The target is the Activator of Hsp90 ATPase homologue 1/2-like C-terminal domain-containing protein from bacteria.

Target sequence: MTRQHSTQPDPKLDLVLERTIDVPPALVWQAWTQPEHIKHWLTPAPWQTVRCDVDLRPGGRFRFVMRSPEGEEHTHDCCYLEIVEGSRLVWTNALLPGFRPAGGGGDVPAFTAVIRIEPHDQGTRYTATAMHGTQAGCRQHSDMGFHDGWGAALDQLVAHARNMQQAS

Starting minibinder sequence: MTREEKIERVAKLIYRNMEIRKMIFESLMSRPGLSDEEKEEILERFIEAIEKLFRILKEKLKSDELMDEYLEGYQQ

Predicted structure:
Amino acid sequence: MTRQHSTQPDPKLDLVLERTIDVPPALVWQAWTQPEHIKHWLTPAPWQTVRCDVDLRPGGRFRFVMRSPEGEEHTHDCCYLEIVEGSRLVWTNALLPGFRPAGGGGDVPAFTAVIRIEPHDQGTRYTATAMHGTQAGCRQHSDMGFHDGWGAALDQLVAHARNMQQAS
Amino acid sequence: MTREEKIERVAKLIYRNMEIRKMIFESLMSRPGLSDEEKEEILERFIEAIEKLFRILKEKLKSDELMDEYLEGYQQ
Repeated sequence: MTRQHSTQPDPKLDLVLERTIDVPPALVWQAWTQPEHIKHWLTPAPWQTVRCDVDLRPGGRFRFVMRSPEGEEHTHDCCYLEIVEGSRLVWTNALLPGFRPAGGGGDVPAFTAVIRIEPHDQGTRYTATAMHGTQAGCRQHSDMGFHDGWGAALDQLVAHARNMQQAS
Repeated sequence: MTREEKIERVAKLIYRNMEIRKMIFESLMSRPGLSDEEKEEILERFIEAIEKLFRILKEKLKSDELMDEYLEGYQQ
């Protein structure tokens, strides 16, 4: 029996970052789900993630605060939707924790993120998909620099995961 | 939402986009081992992104309808 493939991305509504990385899936999962790790990679340097709260369950809080080098803080209060241990993490900024609709007015277009972590040789095939409700939101997120920004964060995740391995 | 409130909101959002683009630029430029060609490319992409954001601002401020269209992405 062949595995069912993921739903194809909609190029008008979805932005996709896909990479093969040389760190094991378990470390990618840990980097995504433990606040002490998230704080090391989530925000492209020289910005910092200065606070991170994780309640890893459907409806649980995913909250983080990014601080600019000038001291400006930006709070993102998000909601987990689906957790498949070690392989898939889904979260959104369109809902507050507890699945309560967010009121809008944020500085980032509304999206749902799907993080897929699949074994590939000794490493990982990593796919991050940001799904939007409108073409306007998708274009705005692209114009904001989704691919370069999420790519820079992924580079930091890989560097952090390598440090986790080097304790061997 | 009044026309003035829309103008202020759209301008604020585009300014935040520029700040995010600056964050990305700083991150990419801080990478070790960049060639002069790579640095020039990173700078060119940043400048093009900022120019596009100014063009979007100018275009969206032309009418309430265009401002409403822009704001749709942040309200849904």

Every structure and every change in binding described here comes from computation, with nothing measured in the laboratory.

The first mutant carries E72P in helix 3 of the binder, where the glutamate rests against target T134. Predicted binding is greatly reduced relative to the parent, the best design so far, which here is the starting sequence. The mutant cannot be placed on the target with any certainty. Proline lacks the backbone NH that a helix uses for hydrogen bonding, so it may distort helix 3. The parent keeps E72.

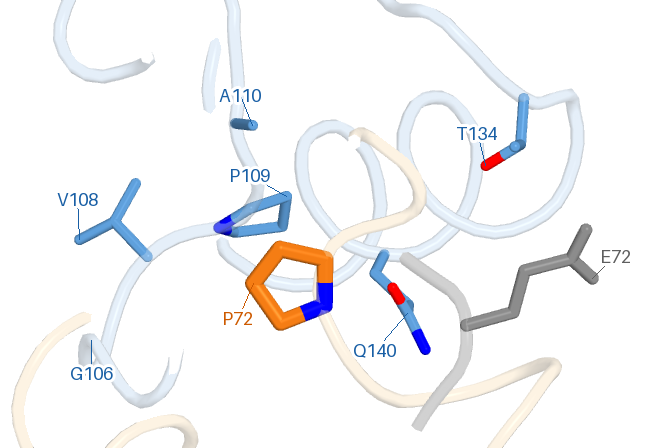
E72P is laid onto the parent's pose, with the old side chain in gray, the new one in orange and target residues, including P109, A110, T134 and Q140, in blue. Each close-up shows one of several predicted models, with close polar atoms joined by dashes; the text follows the consensus of the predictions, so the two can differ.

In helix 2, K52N replaces a lysine that lies against target D143 and forms a salt bridge with it. Predicted binding is essentially unchanged. The asparagine hydrogen-bonds to the same aspartate, while binder R21 gains a contact with target G145 and a salt bridge to D148. These may make up for the lost charge pair. The mutation is not carried forward.

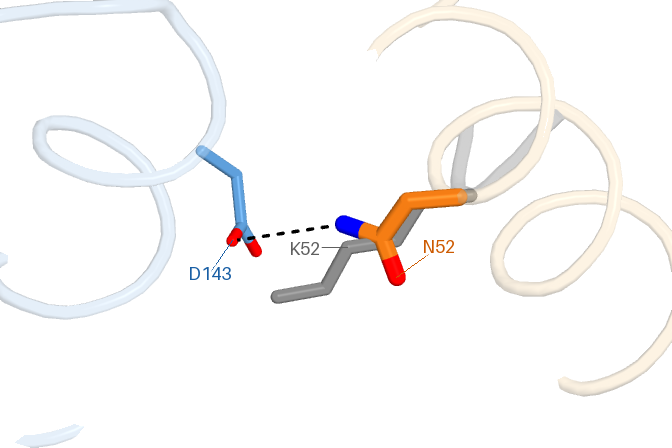
K52N is shown beside target D143.

R21Q alters a helix 1 arginine that touches target M144 and hydrogen-bonds to the backbone of S142 and D143. This leaves predicted binding about the same. The glutamine still touches M144 and now bonds to the backbone of D143 and M144, suggesting that a neutral hydrogen-bond donor can stand in for a charged one. The parent retains R21.

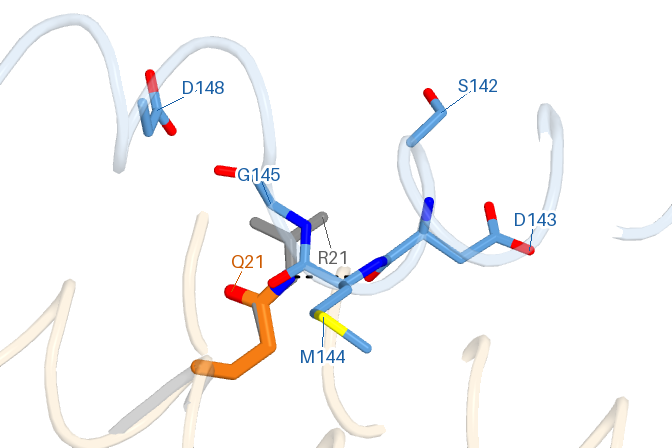
R21Q appears with target S142, D143, M144, G145 and D148.

The next mutant, E72F, puts an aromatic ring in place of the binder glutamate that meets target T134. Predicted binding is sharply reduced, and the mutant is dropped. The ring finds no lasting partner. Elsewhere, binder R9 and R21 lose their hydrogen bonds to the backbone of target G106 and S142, respectively, and binder K52 fits less closely against target D143, although R21 gains a salt bridge to D148. The bulky side chain may disturb how the whole binder sits.

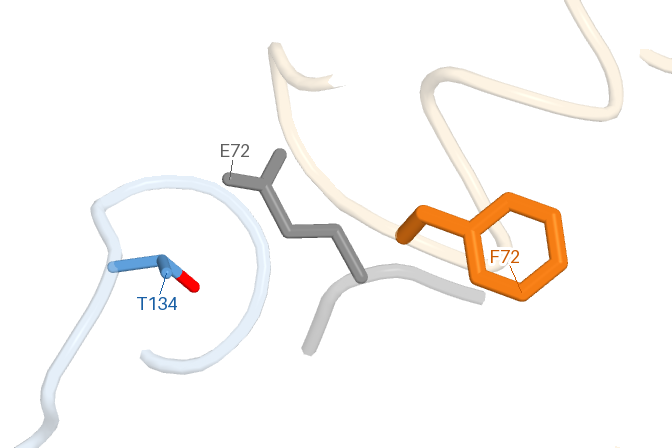
E72F is drawn next to target T134.

E72A trims that same glutamate, the neighbor of target T134, to a methyl group. There is little change in predicted binding. Alanine makes no consistent contact with the target, and binder R21 picks up one with target G145. The T134 contact therefore seems dispensable, and proline and phenylalanine probably do their harm through what they introduce. The starting design remains the parent.

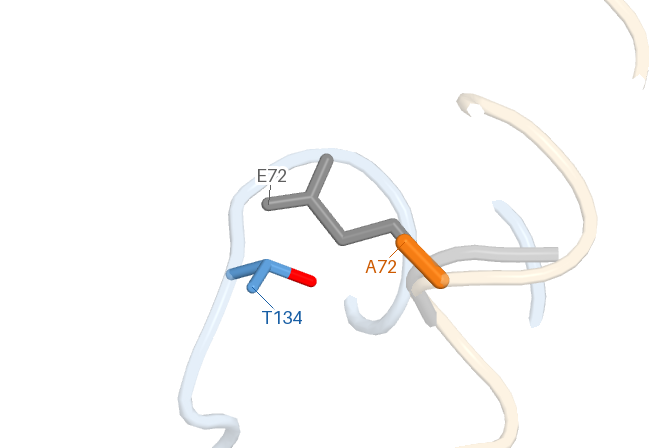
E72A is seen with target T134.

Q75L lies in the binder's C-terminal loop, where the glutamine has no stable contact with the target. Predicted binding is improved. The leucine settles against target A94, A102 and A110, while binder R9 gives up a hydrogen bond to the backbone of target G105. The alanines offer a small nonpolar patch, and covering it with a hydrophobic side chain probably outweighs that loss. This mutant becomes the parent.

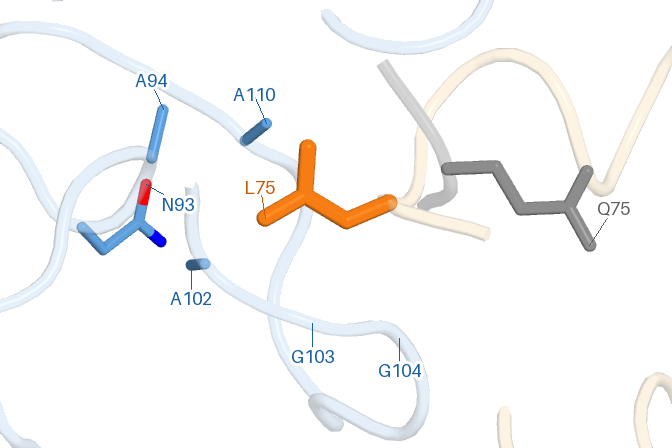
Q75L is shown among target residues including A94, A102 and A110.

In helix 1, R16F replaces an arginine that lies against target H74 and D107 and makes a salt bridge with the latter. The mutation improves predicted binding. Phenylalanine gives up the salt bridge but keeps both neighbors and also reaches target W47 and M144. A salt bridge exposed to water often contributes little, so burying a ring against these nonpolar side chains is plausibly the better trade. R16F joins Q75L in the parent.

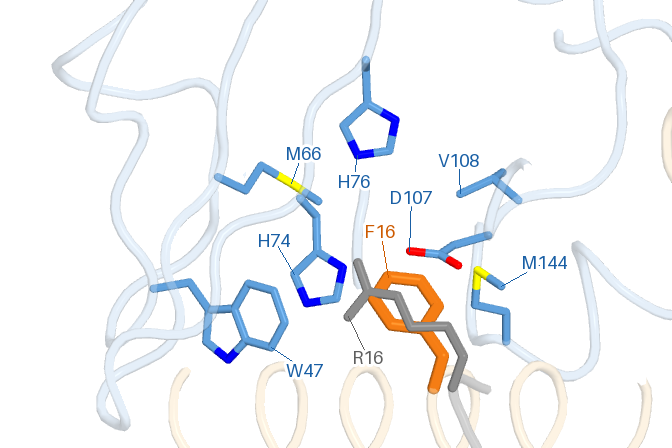
R16F appears with target residues including W47, H74, D107 and M144.

S27N and E72S are made together. Binder S27, in helix 1, only grazes target P44, A45 and A152, and binder E72 now just brushes target T134. Predicted binding is improved by the pair. N27 rests on target A45 and hydrogen-bonds to its backbone, while S72 makes only glancing contact with T134 and A136. Binder R31 gains a salt bridge to target D155, binder E19 no longer sits near the like charge of the target's own E72, and binder L28 loses contact with target D148. The closer fit of N27 is a plausible cause, but neither mutation is tested alone. Both are carried forward.

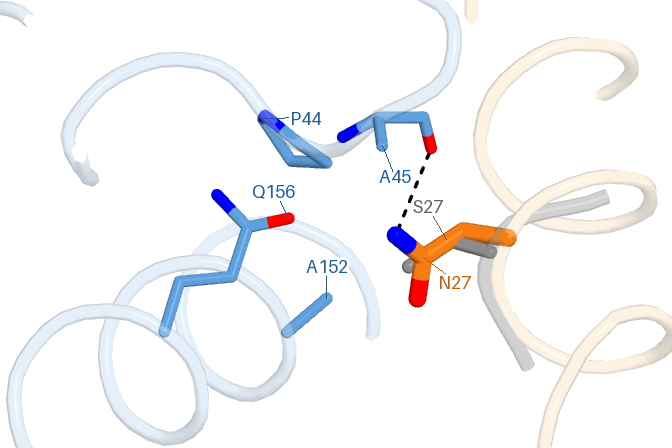
S27N is drawn with target P44, A45, A152 and Q156.

Another double mutant combines E26V in helix 1 with Y70H in helix 3. In the parent, E26 touches target P46, and Y70 lies against target Q140 and hydrogen-bonds to it through its own backbone. Predicted binding is greatly reduced. V26 still touches P46, but H70 has no persistent target contact. Binder R9, N17 and R21 lose hydrogen bonds to the backbone of target G106, M144 and S142, respectively, though binder F16 gains a contact with target V108. Losing the hold on Q140 may loosen the wider interface, but the two mutations cannot be separated here. Neither is kept.

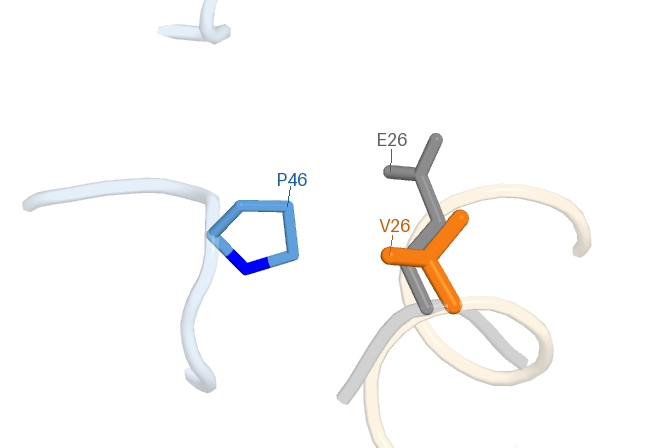
E26V is seen beside target P46.

Y74L changes a tyrosine in the binder's C-terminal loop that spans target D107, V108, P109 and Q140. The result is reduced predicted binding. Leucine reaches only V108 and P109, so the broad ring seems necessary to bridge this target loop and the helix bearing Q140. Binder R9 regains its hydrogen bond to target G105 and binder I56 meets target D143, but binder E19 again approaches target E72. The tyrosine stays.

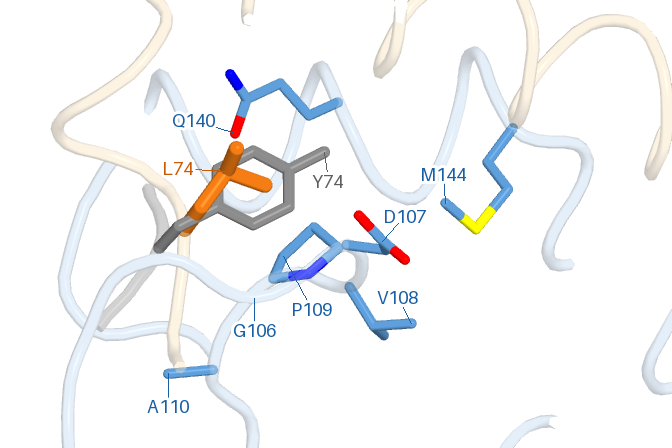
Y74L is shown with target residues including D107, V108, P109 and Q140.

R21L puts a nonpolar side chain where the binder's arginine touches target M144 and bonds to the backbone of S142 and D143. Predicted binding is strongly reduced. Leucine keeps the M144 contact, but the binder shifts on the target. Its F16 trades target M144 for V108, its N17 switches a hydrogen bond from M144 to Q140, its R9 leaves G105, and its Y15 bonds to target E72. Since glutamine is tolerated here in the starting design, hydrogen bonds from position 21 to the target backbone probably hold helix 1 in register. The mutant is set aside.

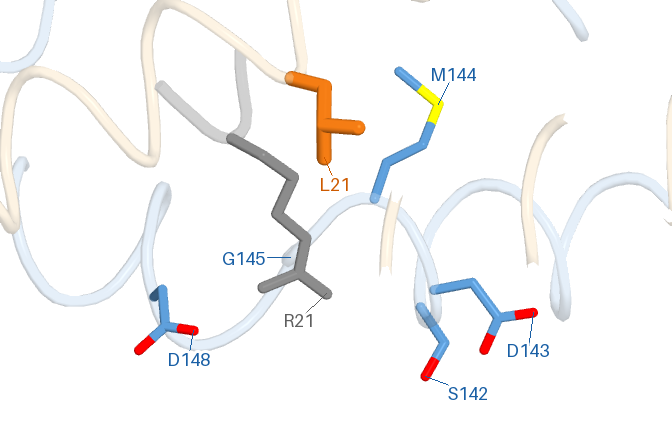
R21L appears beside target S142, D143, M144, G145 and D148.

I20A and L75F come as a pair. Binder I20, in helix 1, sits against target W47 and M144, and binder L75 covers target A94, A102 and A110. Together the mutations reduce predicted binding. A20 scarcely reaches M144, and F75 makes no steady contact, although binder Q76 now touches target A110. Alanine may be too small for one site and phenylalanine too large for the other, but either could account for the result. The parent keeps I20 and L75.

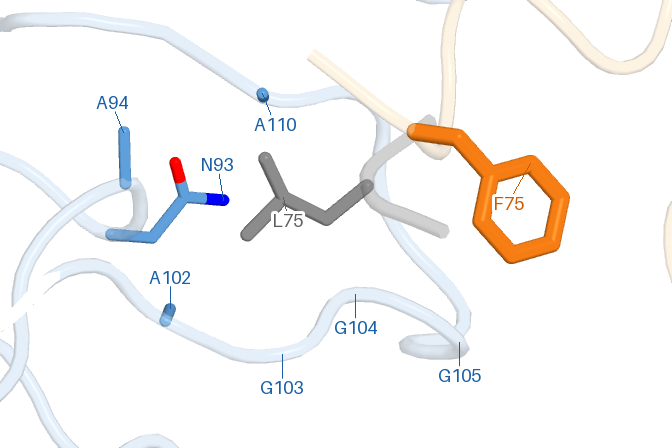
L75F is drawn among target residues including A94, A102 and A110.

R45E reverses the charge of a helix 2 arginine that forms a salt bridge with target D148. Predicted binding is more or less unchanged. The glutamate now sits near a like charge, while binder K22 gains a salt bridge to target E70. Either the original pair contributes little or the new one offsets its loss. R45 is retained.

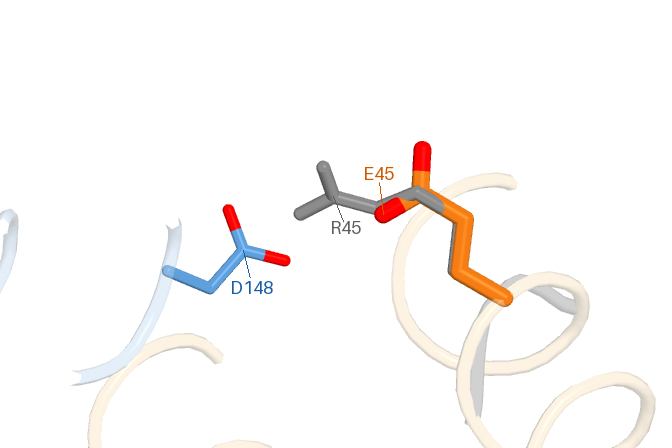
R45E is shown with target D148.

L13M exchanges a helix 1 leucine that leans on target D107 for an unbranched side chain. Predicted binding is reduced. Methionine loses D107 and only skims G106. The branched, less flexible leucine probably fits this target loop more snugly, and it stays in the parent.

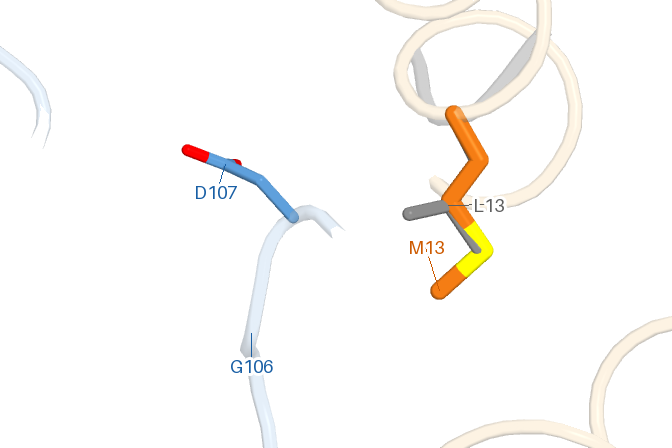
L13M is seen next to target G106 and D107.

F16Y adds a hydroxyl to the binder ring that, in the current parent, contacts target H74, D107 and M144. Predicted binding stays about the same. Tyrosine holds those contacts and also touches W47, while binder E19 comes near target E72. The ring appears to be what counts, with the hydroxyl merely tolerated. The parent keeps F16.

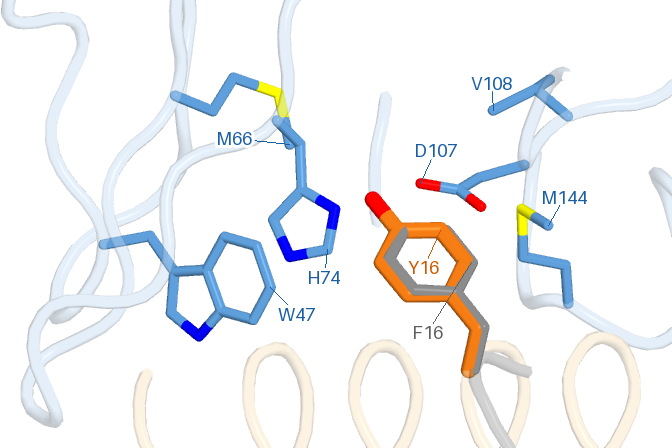
F16Y appears among target residues including W47, H74, D107 and M144.

I24F is combined with Q76N. Binder I24, in helix 1, lies over target G145, D148 and G149, and the binder's terminal Q76 shares a backbone-to-backbone hydrogen bond with target G104. This mutant shows reduced predicted binding. Both new residues keep the old contacts, and binder R21 even gains a salt bridge to target D148, so the contacts do not explain the result. A ring might fit poorly against the glycines, but I24F is not tested alone. Neither mutation is adopted.

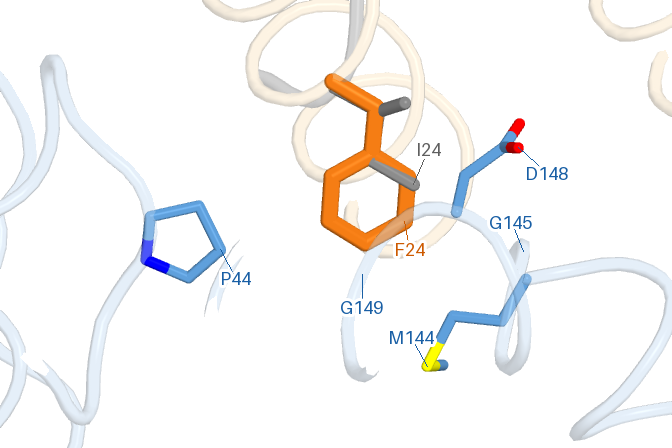
I24F is drawn with target P44, M144, G145, D148 and G149.

L75V shortens the binder leucine that rests on target A94, A102 and A110. Predicted binding is effectively unchanged. Valine keeps A102 and meets G103 and G104 in place of the other alanines. Binder N27 gains a hydrogen bond to target Q156, and binder E19 moves close to target E72. This patch seems to accept a smaller aliphatic side chain in a slightly different spot. The parent retains L75.

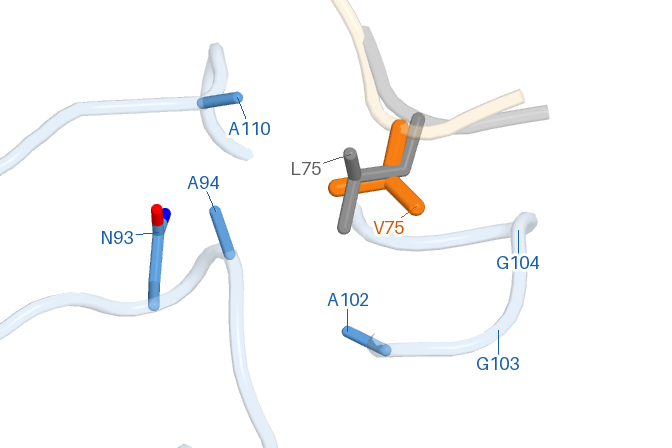
L75V is shown with target residues including A94, A102, G103, G104 and A110.

The best design overall carries R16F, S27N, E72S and Q75L. Its predicted binding is greatly improved over the start, and its interface is modelled with confidence.

Final sequence: MTREEKIERVAKLIYFNMEIRKMIFENLMSRPGLSDEEKEEILERFIEAIEKLFRILKEKLKSDELMDEYLSGYLQ

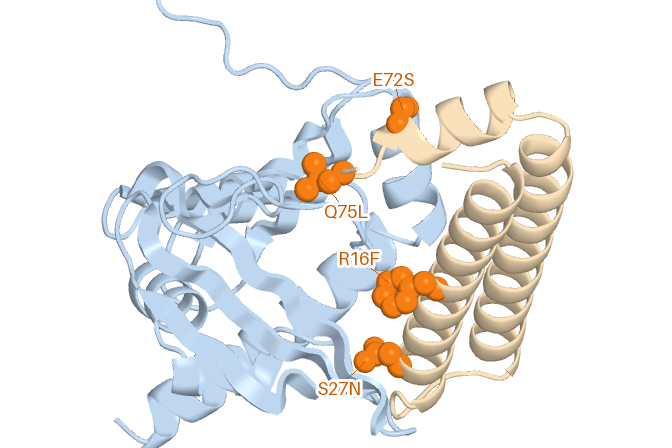
The whole final complex has the target in pale blue and the binder in pale orange, with side chains that differ from the start as orange spheres.

Against this target, the predictions favor a binder that holds on mainly through helix 1 and its C-terminal end. Along helix 1, they favor leucine at 13 against target D107, an aromatic ring at 16 beside target H74 and M144, and a hydrogen-bond donor such as arginine or glutamine at 21 for the target backbone around D143. The best design also has isoleucines at 20, against target W47 and M144, and at 24, over G145 and G149, with asparagine at 27 bonding to the backbone of A45, although the evidence for these comes only from double mutants.

At the C-terminal end, the predictions favor tyrosine at 74, spanning target D107 to P109 and Q140, and leucine or valine at 75 on the patch around target A102. Tyrosine at 70, against target Q140, is probably worth keeping too. The salt bridges from binder positions 45 and 52 appear replaceable, and position 72 accepts glutamate or a small residue. The changes to avoid for predicted binding are proline or phenylalanine at 72, leucine at 21 or 74, and methionine at 13, along with the pairs E26V with Y70H, I20A with L75F, and I24F with Q76N.